The target was hexitol phosphatase A from Eubacteriales, and the sequence used may represent just one domain of the protein. The site was a mostly helical surface where hydrophobic side chains lay alongside several acidic residues and a lysine.

Target sequence: MKMTTVLFDLDGTLLPMDNDEFTRGYFRLLTLKLAPHGYDPKQLTAAIWAGMAAMVKNHGSRSNEEAFWEDFLEHYGEKAEADKPLFEEFYRREFQEARKLCGYNPQAAETVHALKEMGIRTGLATNPIFPAVATEARIRWAGLEPSDFELCTTYENTGLCKPDPDYYRDIADRMKVSPKECVMVGNDVTEDMAARKAGMQVFLLTDCLINREHEDIERYPHGSFKEFWDFFDISRFL

The binder was a 113-residue nanobody (VHH), starting from this sequence: QVQLVESGGGLVQPGRSLRLSCAASGYTFDFFRMAWYRQAPGKQRELVASITGTDRTKYADSVKGRFTISRDNGKNTVYLQMNSLKPEDTAVYYCNVLFGVYWGQGTQVTVSS

Numbering runs sequentially along each chain, with no antibody scheme applied. The site drew on two stretches of the target, Pro106 to Met118 and Phe225 to Leu238. None of these nanobodies was made or assayed, so every structure and binding effect here is a prediction. Each variant was built on the best design up to that point, called the reference, and compared with it.

## Variant 1: position 30

With p.Asp30Leu in CDR1, computed binding went down. The binder's Asp30 had formed a salt bridge with target Lys226, whereas leucine only grazed that residue. Leucine offers neither a charge nor a side-chain hydrogen bond, so losing a polar partner for the lysine was the likely cost. The starting design stayed as the reference.

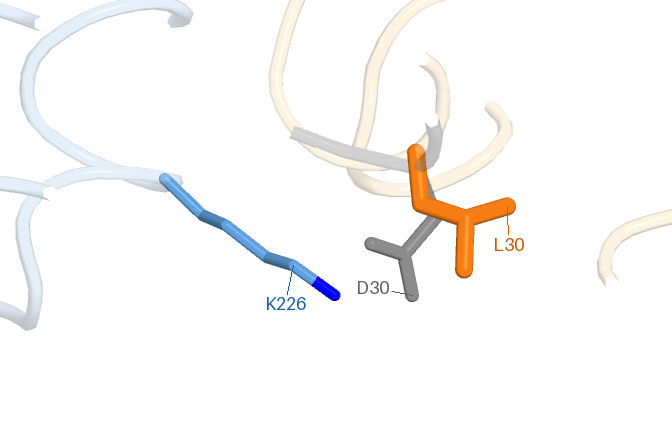
The p.Asp30Leu substitution beside target Lys226, with the old side chain in gray, the new one in orange and the target in blue. In every panel, a dashed line is a polar contact in that particular model; the discussion ignores those that don't recur across predictions.

## Variant 2: position 31

The CDR1 substitution p.Phe31Tyr made the nanobody far less likely to bind, by the model. Phe31 had rested against target Gln107, Phe225, Lys226 and Trp229, bridging both stretches of the site. With tyrosine, the nanobody could not be placed reliably, leaving no new contacts to inspect. Tyrosine adds only a hydroxyl, which suggested that this spot lacked either the room for it or a partner to satisfy it once buried.

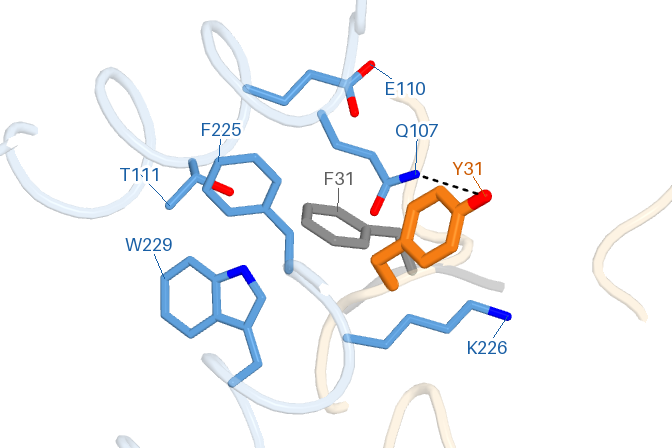
The p.Phe31Tyr substitution among target Gln107, Glu110, Thr111, Phe225, Lys226 and Trp229.

## Variant 3: position 53

In CDR2, p.Gly53Tyr sent computed binding sharply down. Gly53 had made only glancing contact with target Lys226, and the variant yielded no trustworthy complex. Lost contacts could hardly explain such a drop. Glycine fits tight spaces and allows unusual backbone angles, so a bulky ring may have collided with the target or distorted the loop.

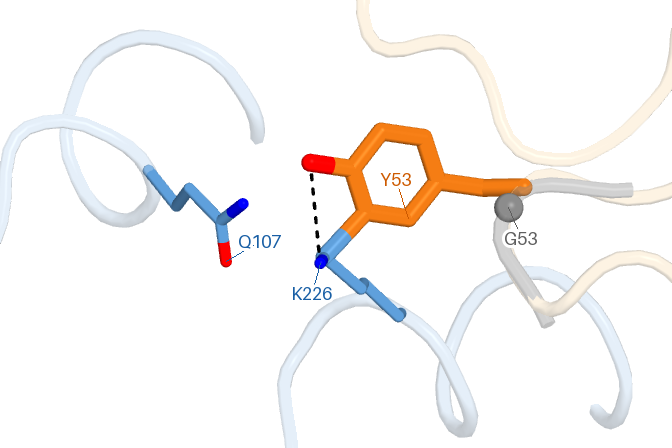
The p.Gly53Tyr substitution near target Gln107 and Lys226.

## Variant 4: positions 28, 30 and 99

The combination p.Thr28Lys/p.Asp30Trp/p.Phe99Ile was much less likely to bind, according to the model. In the reference, binder Thr28 hydrogen-bonded to target Glu110, and binder Asp30 paired with target Lys226. Phe99, in CDR3, lay against target Met118, Trp229, Phe232, Asp233 and Leu238.

No dependable binding arrangement emerged for the variant. Disturbing polar contacts while shrinking a hydrophobic anchor was a plausible cause, but the blame could not be divided among the substitutions.

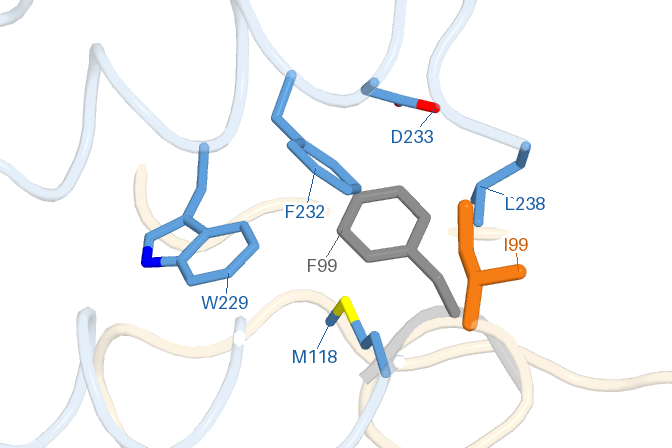
The p.Phe99Ile substitution, overlaid on the reference pose, with target Met118, Trp229, Phe232, Asp233 and Leu238.

## Variant 5: position 99

On its own, p.Phe99Arg lowered computed binding. Arginine still leaned on target Met118 and Phe232, and it engaged target Asp233 through a salt bridge and a hydrogen bond to its backbone. It did not keep the ring's packing against target Trp229 and Leu238.

Elsewhere, binder Tyr27 gained a hydrogen bond to target Glu117, and binder Arg33 settled against Asp233. However, binder Lys58 lost its salt bridge to that aspartate, while binder Phe32 and Thr54 came away from target Glu110 and Glu227, respectively. The new polar contacts apparently did not repay these losses.

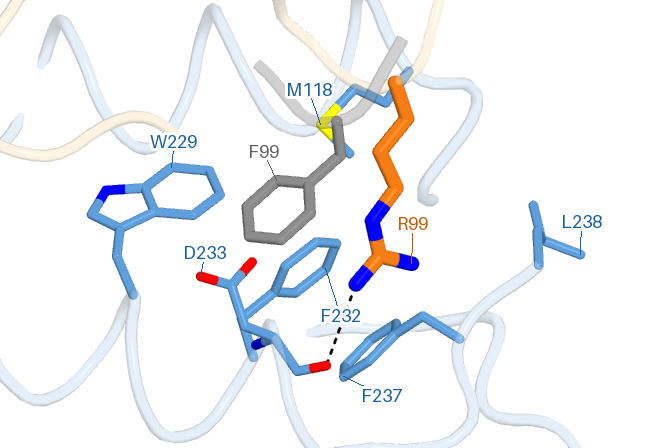
The p.Phe99Arg substitution with target Met118, Trp229, Phe232, Asp233, Phe237 and Leu238.

## Variant 6: positions 31, 98 and 102

After p.Phe31Ile/p.Leu98Pro/p.Tyr102Ile, computed binding fell a long way. Binder Phe31 had occupied the patch around target Phe225 and Trp229. In CDR3, Leu98 had touched target Ala114, and Tyr102 had just brushed target Glu117. The variant's position on the target was too uncertain to read. Proline may have bent CDR3, or the beta-branched isoleucine may have fitted poorly at position 31, but neither was tried alone.

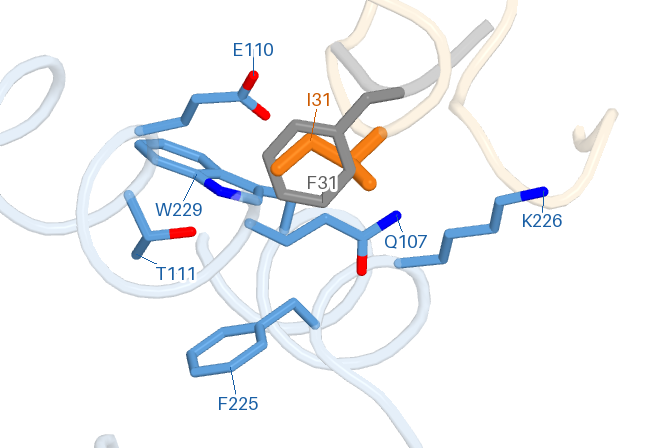
The p.Phe31Ile substitution among target Gln107, Glu110, Thr111, Phe225, Lys226 and Trp229.

## Variant 7: position 52

The model rated p.Thr52Asn, in CDR2, far less likely to bind. Thr52 had both hydrogen-bonded to target Asp230 and nestled against it, while the asparagine variant found no convincing placement. Asparagine can also donate hydrogen bonds, but its donor sits farther from the backbone. The geometry of the threonine hydroxyl therefore seemed to matter more than polarity alone.

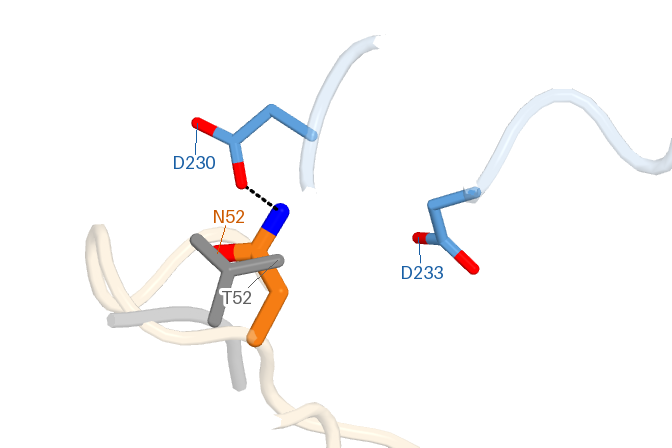
The p.Thr52Asn substitution beside target Asp230 and Asp233.

## Variant 8: position 54

Also in CDR2, p.Thr54Arg brought computed binding steeply down. Thr54 had fitted against target Lys226, Glu227 and Asp230, with a hydrogen bond to the aspartate. Arginine might look suited to those acidic neighbours, yet no reliable complex was predicted. It was perhaps too long for a close-range contact, and its charge may have been unwelcome beside the target's lysine.

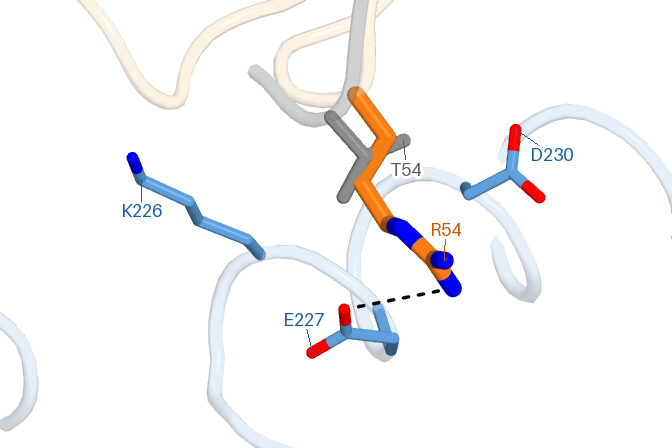
The p.Thr54Arg substitution with target Lys226, Glu227 and Asp230.

## Variant 9: positions 31, 54 and 101

Carrying p.Phe31Gln/p.Thr54His/p.Val101Arg, the nanobody became much less likely to bind in the model. Every CDR was affected: binder Phe31 had met the target's Phe225 and Trp229, binder Thr54 had bonded to target Asp230, and binder Val101 had covered target Met118. The new contacts could not be established. Polar groups on hydrophobic surfaces and a larger residue at position 54 could each have contributed.

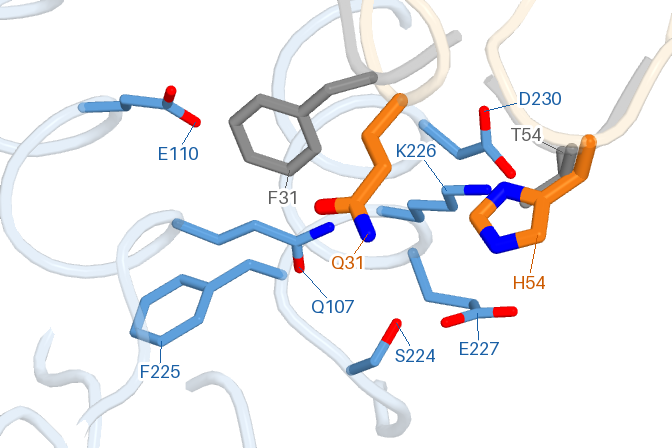
The p.Phe31Gln/p.Thr54His substitutions, overlaid on the reference pose, with target residues including Gln107, Phe225, Lys226, Glu227 and Asp230.

## Variant 10: position 32

For p.Phe32Ser in CDR1, computed binding went down heavily. The Phe32 ring had lain across target Glu110, Ala114 and Trp229, and with serine the model settled on no credible pose. A small polar side chain probably could not fill that space. The reference was still the starting design.

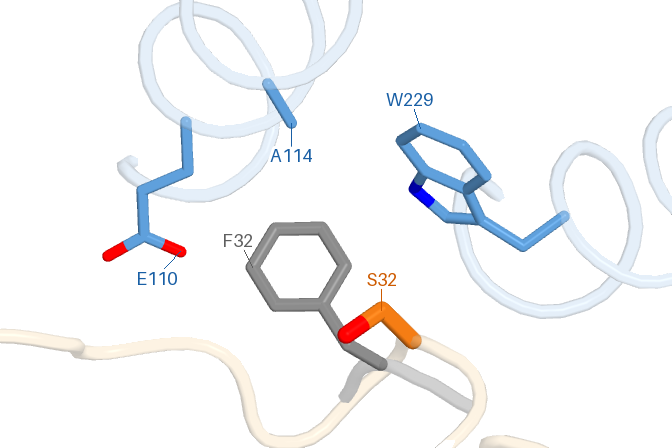
The p.Phe32Ser substitution facing target Glu110, Ala114 and Trp229.

## Variant 11: position 33

With p.Arg33Pro in CDR1, computed binding went up. Arg33 had formed a salt bridge with target Asp233, and proline gave this up to sit against target Trp229. Proline rings often pack well on aromatic side chains, and the restricted backbone may also have steadied the loop. The salt bridge was possibly dispensable because binder Lys58 already paired with the same aspartate. This variant became the reference.

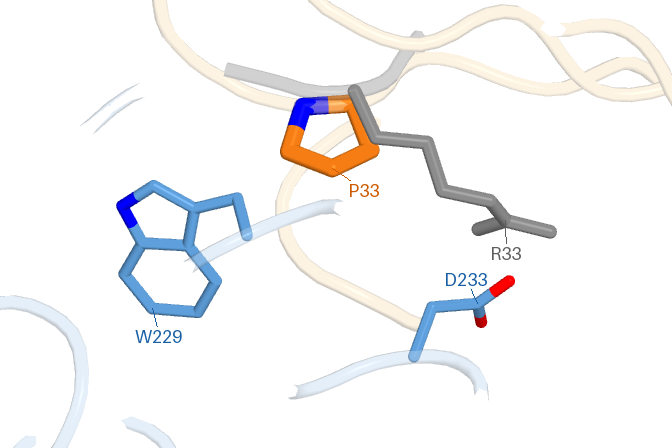
The p.Arg33Pro substitution near target Trp229 and Asp233.

## Variant 12: positions 30, 31 and 57

Adding p.Asp30Ser/p.Phe31Leu/p.Thr57Ile made the nanobody more likely to bind, by the model. Ser30 replaced the salt bridge to target Lys226 with a hydrogen bond, preserving a polar link that leucine had not offered in variant 1. Leu31 met the same target residues as the reference's phenylalanine: Gln107, Glu110, Phe225, Lys226 and Trp229. An aromatic ring was evidently not essential there.

Position 57, in CDR2, had no persistent target contact before or after, while binder Thr28 gained packing against target Gln107. CDR1 may have seated better, although no single substitution could be credited. All three were carried forward with Pro33 as the new reference.

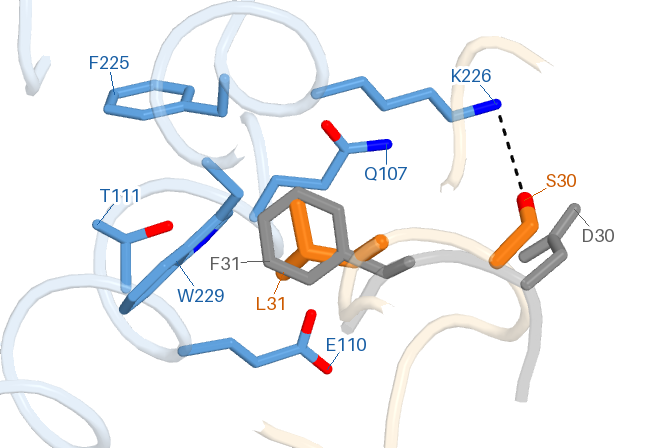
The p.Asp30Ser/p.Phe31Leu substitutions with target Gln107, Glu110, Thr111, Phe225, Lys226 and Trp229.

## Variant 13: position 99

In CDR3, p.Phe99Val took computed binding down. Valine kept contact with target Met118 and reached target Arg236, but lost the ring's contacts with target Trp229, Phe232, Asp233 and Leu238.

Binder Pro33 and Thr52 gained packing on target Asp233 and Asp230, respectively, and binder Tyr102 hydrogen-bonded to target Glu117. Against that, binder Thr28, Ser30 and Leu98 lost their respective contacts with target Gln107, Lys226 and Trp229. Valine appeared too small for this patch despite being hydrophobic, and the reference kept Phe99.

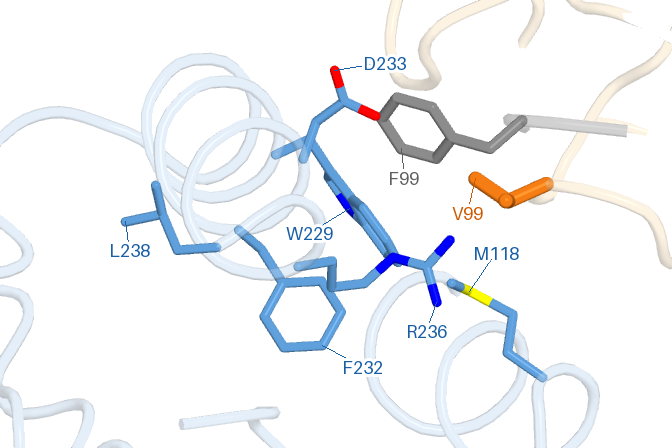
The p.Phe99Val substitution with target Met118, Trp229, Phe232, Asp233, Arg236 and Leu238.

## Variant 14: positions 30, 31 and 54

The set p.Ser30Leu/p.Leu31Phe/p.Thr54Leu left the design far less likely to bind, by the model. Leu30 lost serine's hydrogen bond to target Lys226 and made no lasting contact. The restored Phe31 kept most of leucine's neighbours but missed target Phe225. Leu54 still touched target Lys226 and Glu227, but no longer engaged target Asp230.

Binder Thr52 also lost its hydrogen bond to that aspartate, and binder Thr28 lost both its packing on target Gln107 and its backbone hydrogen bond to target Glu110. The eroded hydrogen bonding was a likely cause, though the individual effects were not separated. The reference stood.

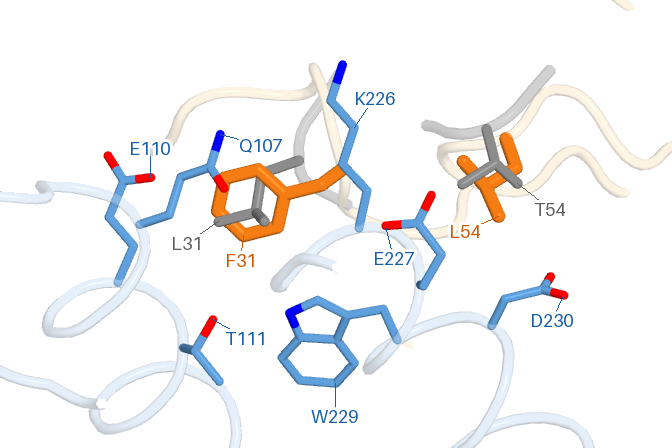
The p.Leu31Phe/p.Thr54Leu substitutions with target residues including Gln107, Glu110, Lys226, Glu227, Trp229 and Asp230.

## The resulting design

The best design overall was variant 12, carrying p.Asp30Ser/p.Phe31Leu/p.Arg33Pro/p.Thr57Ile. Its computed binding was far above that of the start, and its interface was predicted with confidence.

Final sequence: QVQLVESGGGLVQPGRSLRLSCAASGYTFSLFPMAWYRQAPGKQRELVASITGTDRIKYADSVKGRFTISRDNGKNTVYLQMNSLKPEDTAVYYCNVLFGVYWGQGTQVTVSS

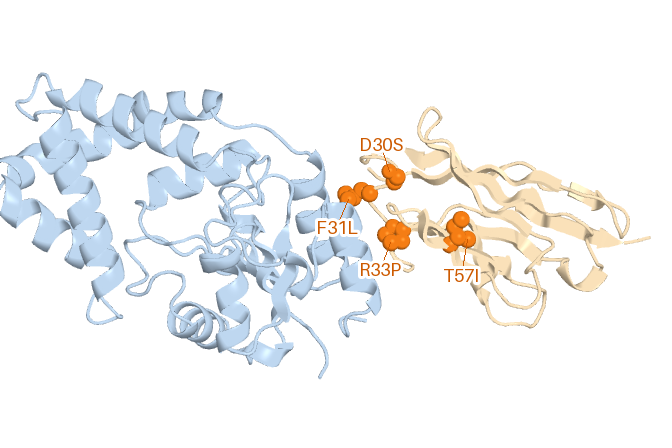
The whole final complex, with the target in pale blue, the binder in pale orange and the side chains that differ from the start as orange spheres.

The predictions favored a binder that surrounded target Trp229 with hydrophobic side chains: Leu31, Phe32 and Pro33 from CDR1, and Leu98 and Phe99 from CDR3, with Val101 nearby on target Met118. Binder position 31 accommodated leucine or phenylalanine, while positions 32 and 99 did best with phenylalanine among the residues tried.

Around that core, they favored short polar side chains on the binder: Thr28 for target Glu110, serine or aspartate at position 30 for target Lys226, and Thr52 and Thr54 for target Asp230. Binder Arg56 and Lys58 added salt bridges to target Asp230 and Asp233, though neither was varied.

The changes to avoid in the binder, by these predictions, were leucine at 30, tyrosine at 31, serine at 32, larger residues at 52 to 54, and a smaller or charged residue at 99. Salt bridges alone were a poor guide, since computed binding rose when one was traded for packing on target Trp229 and fell when the trade ran the other way.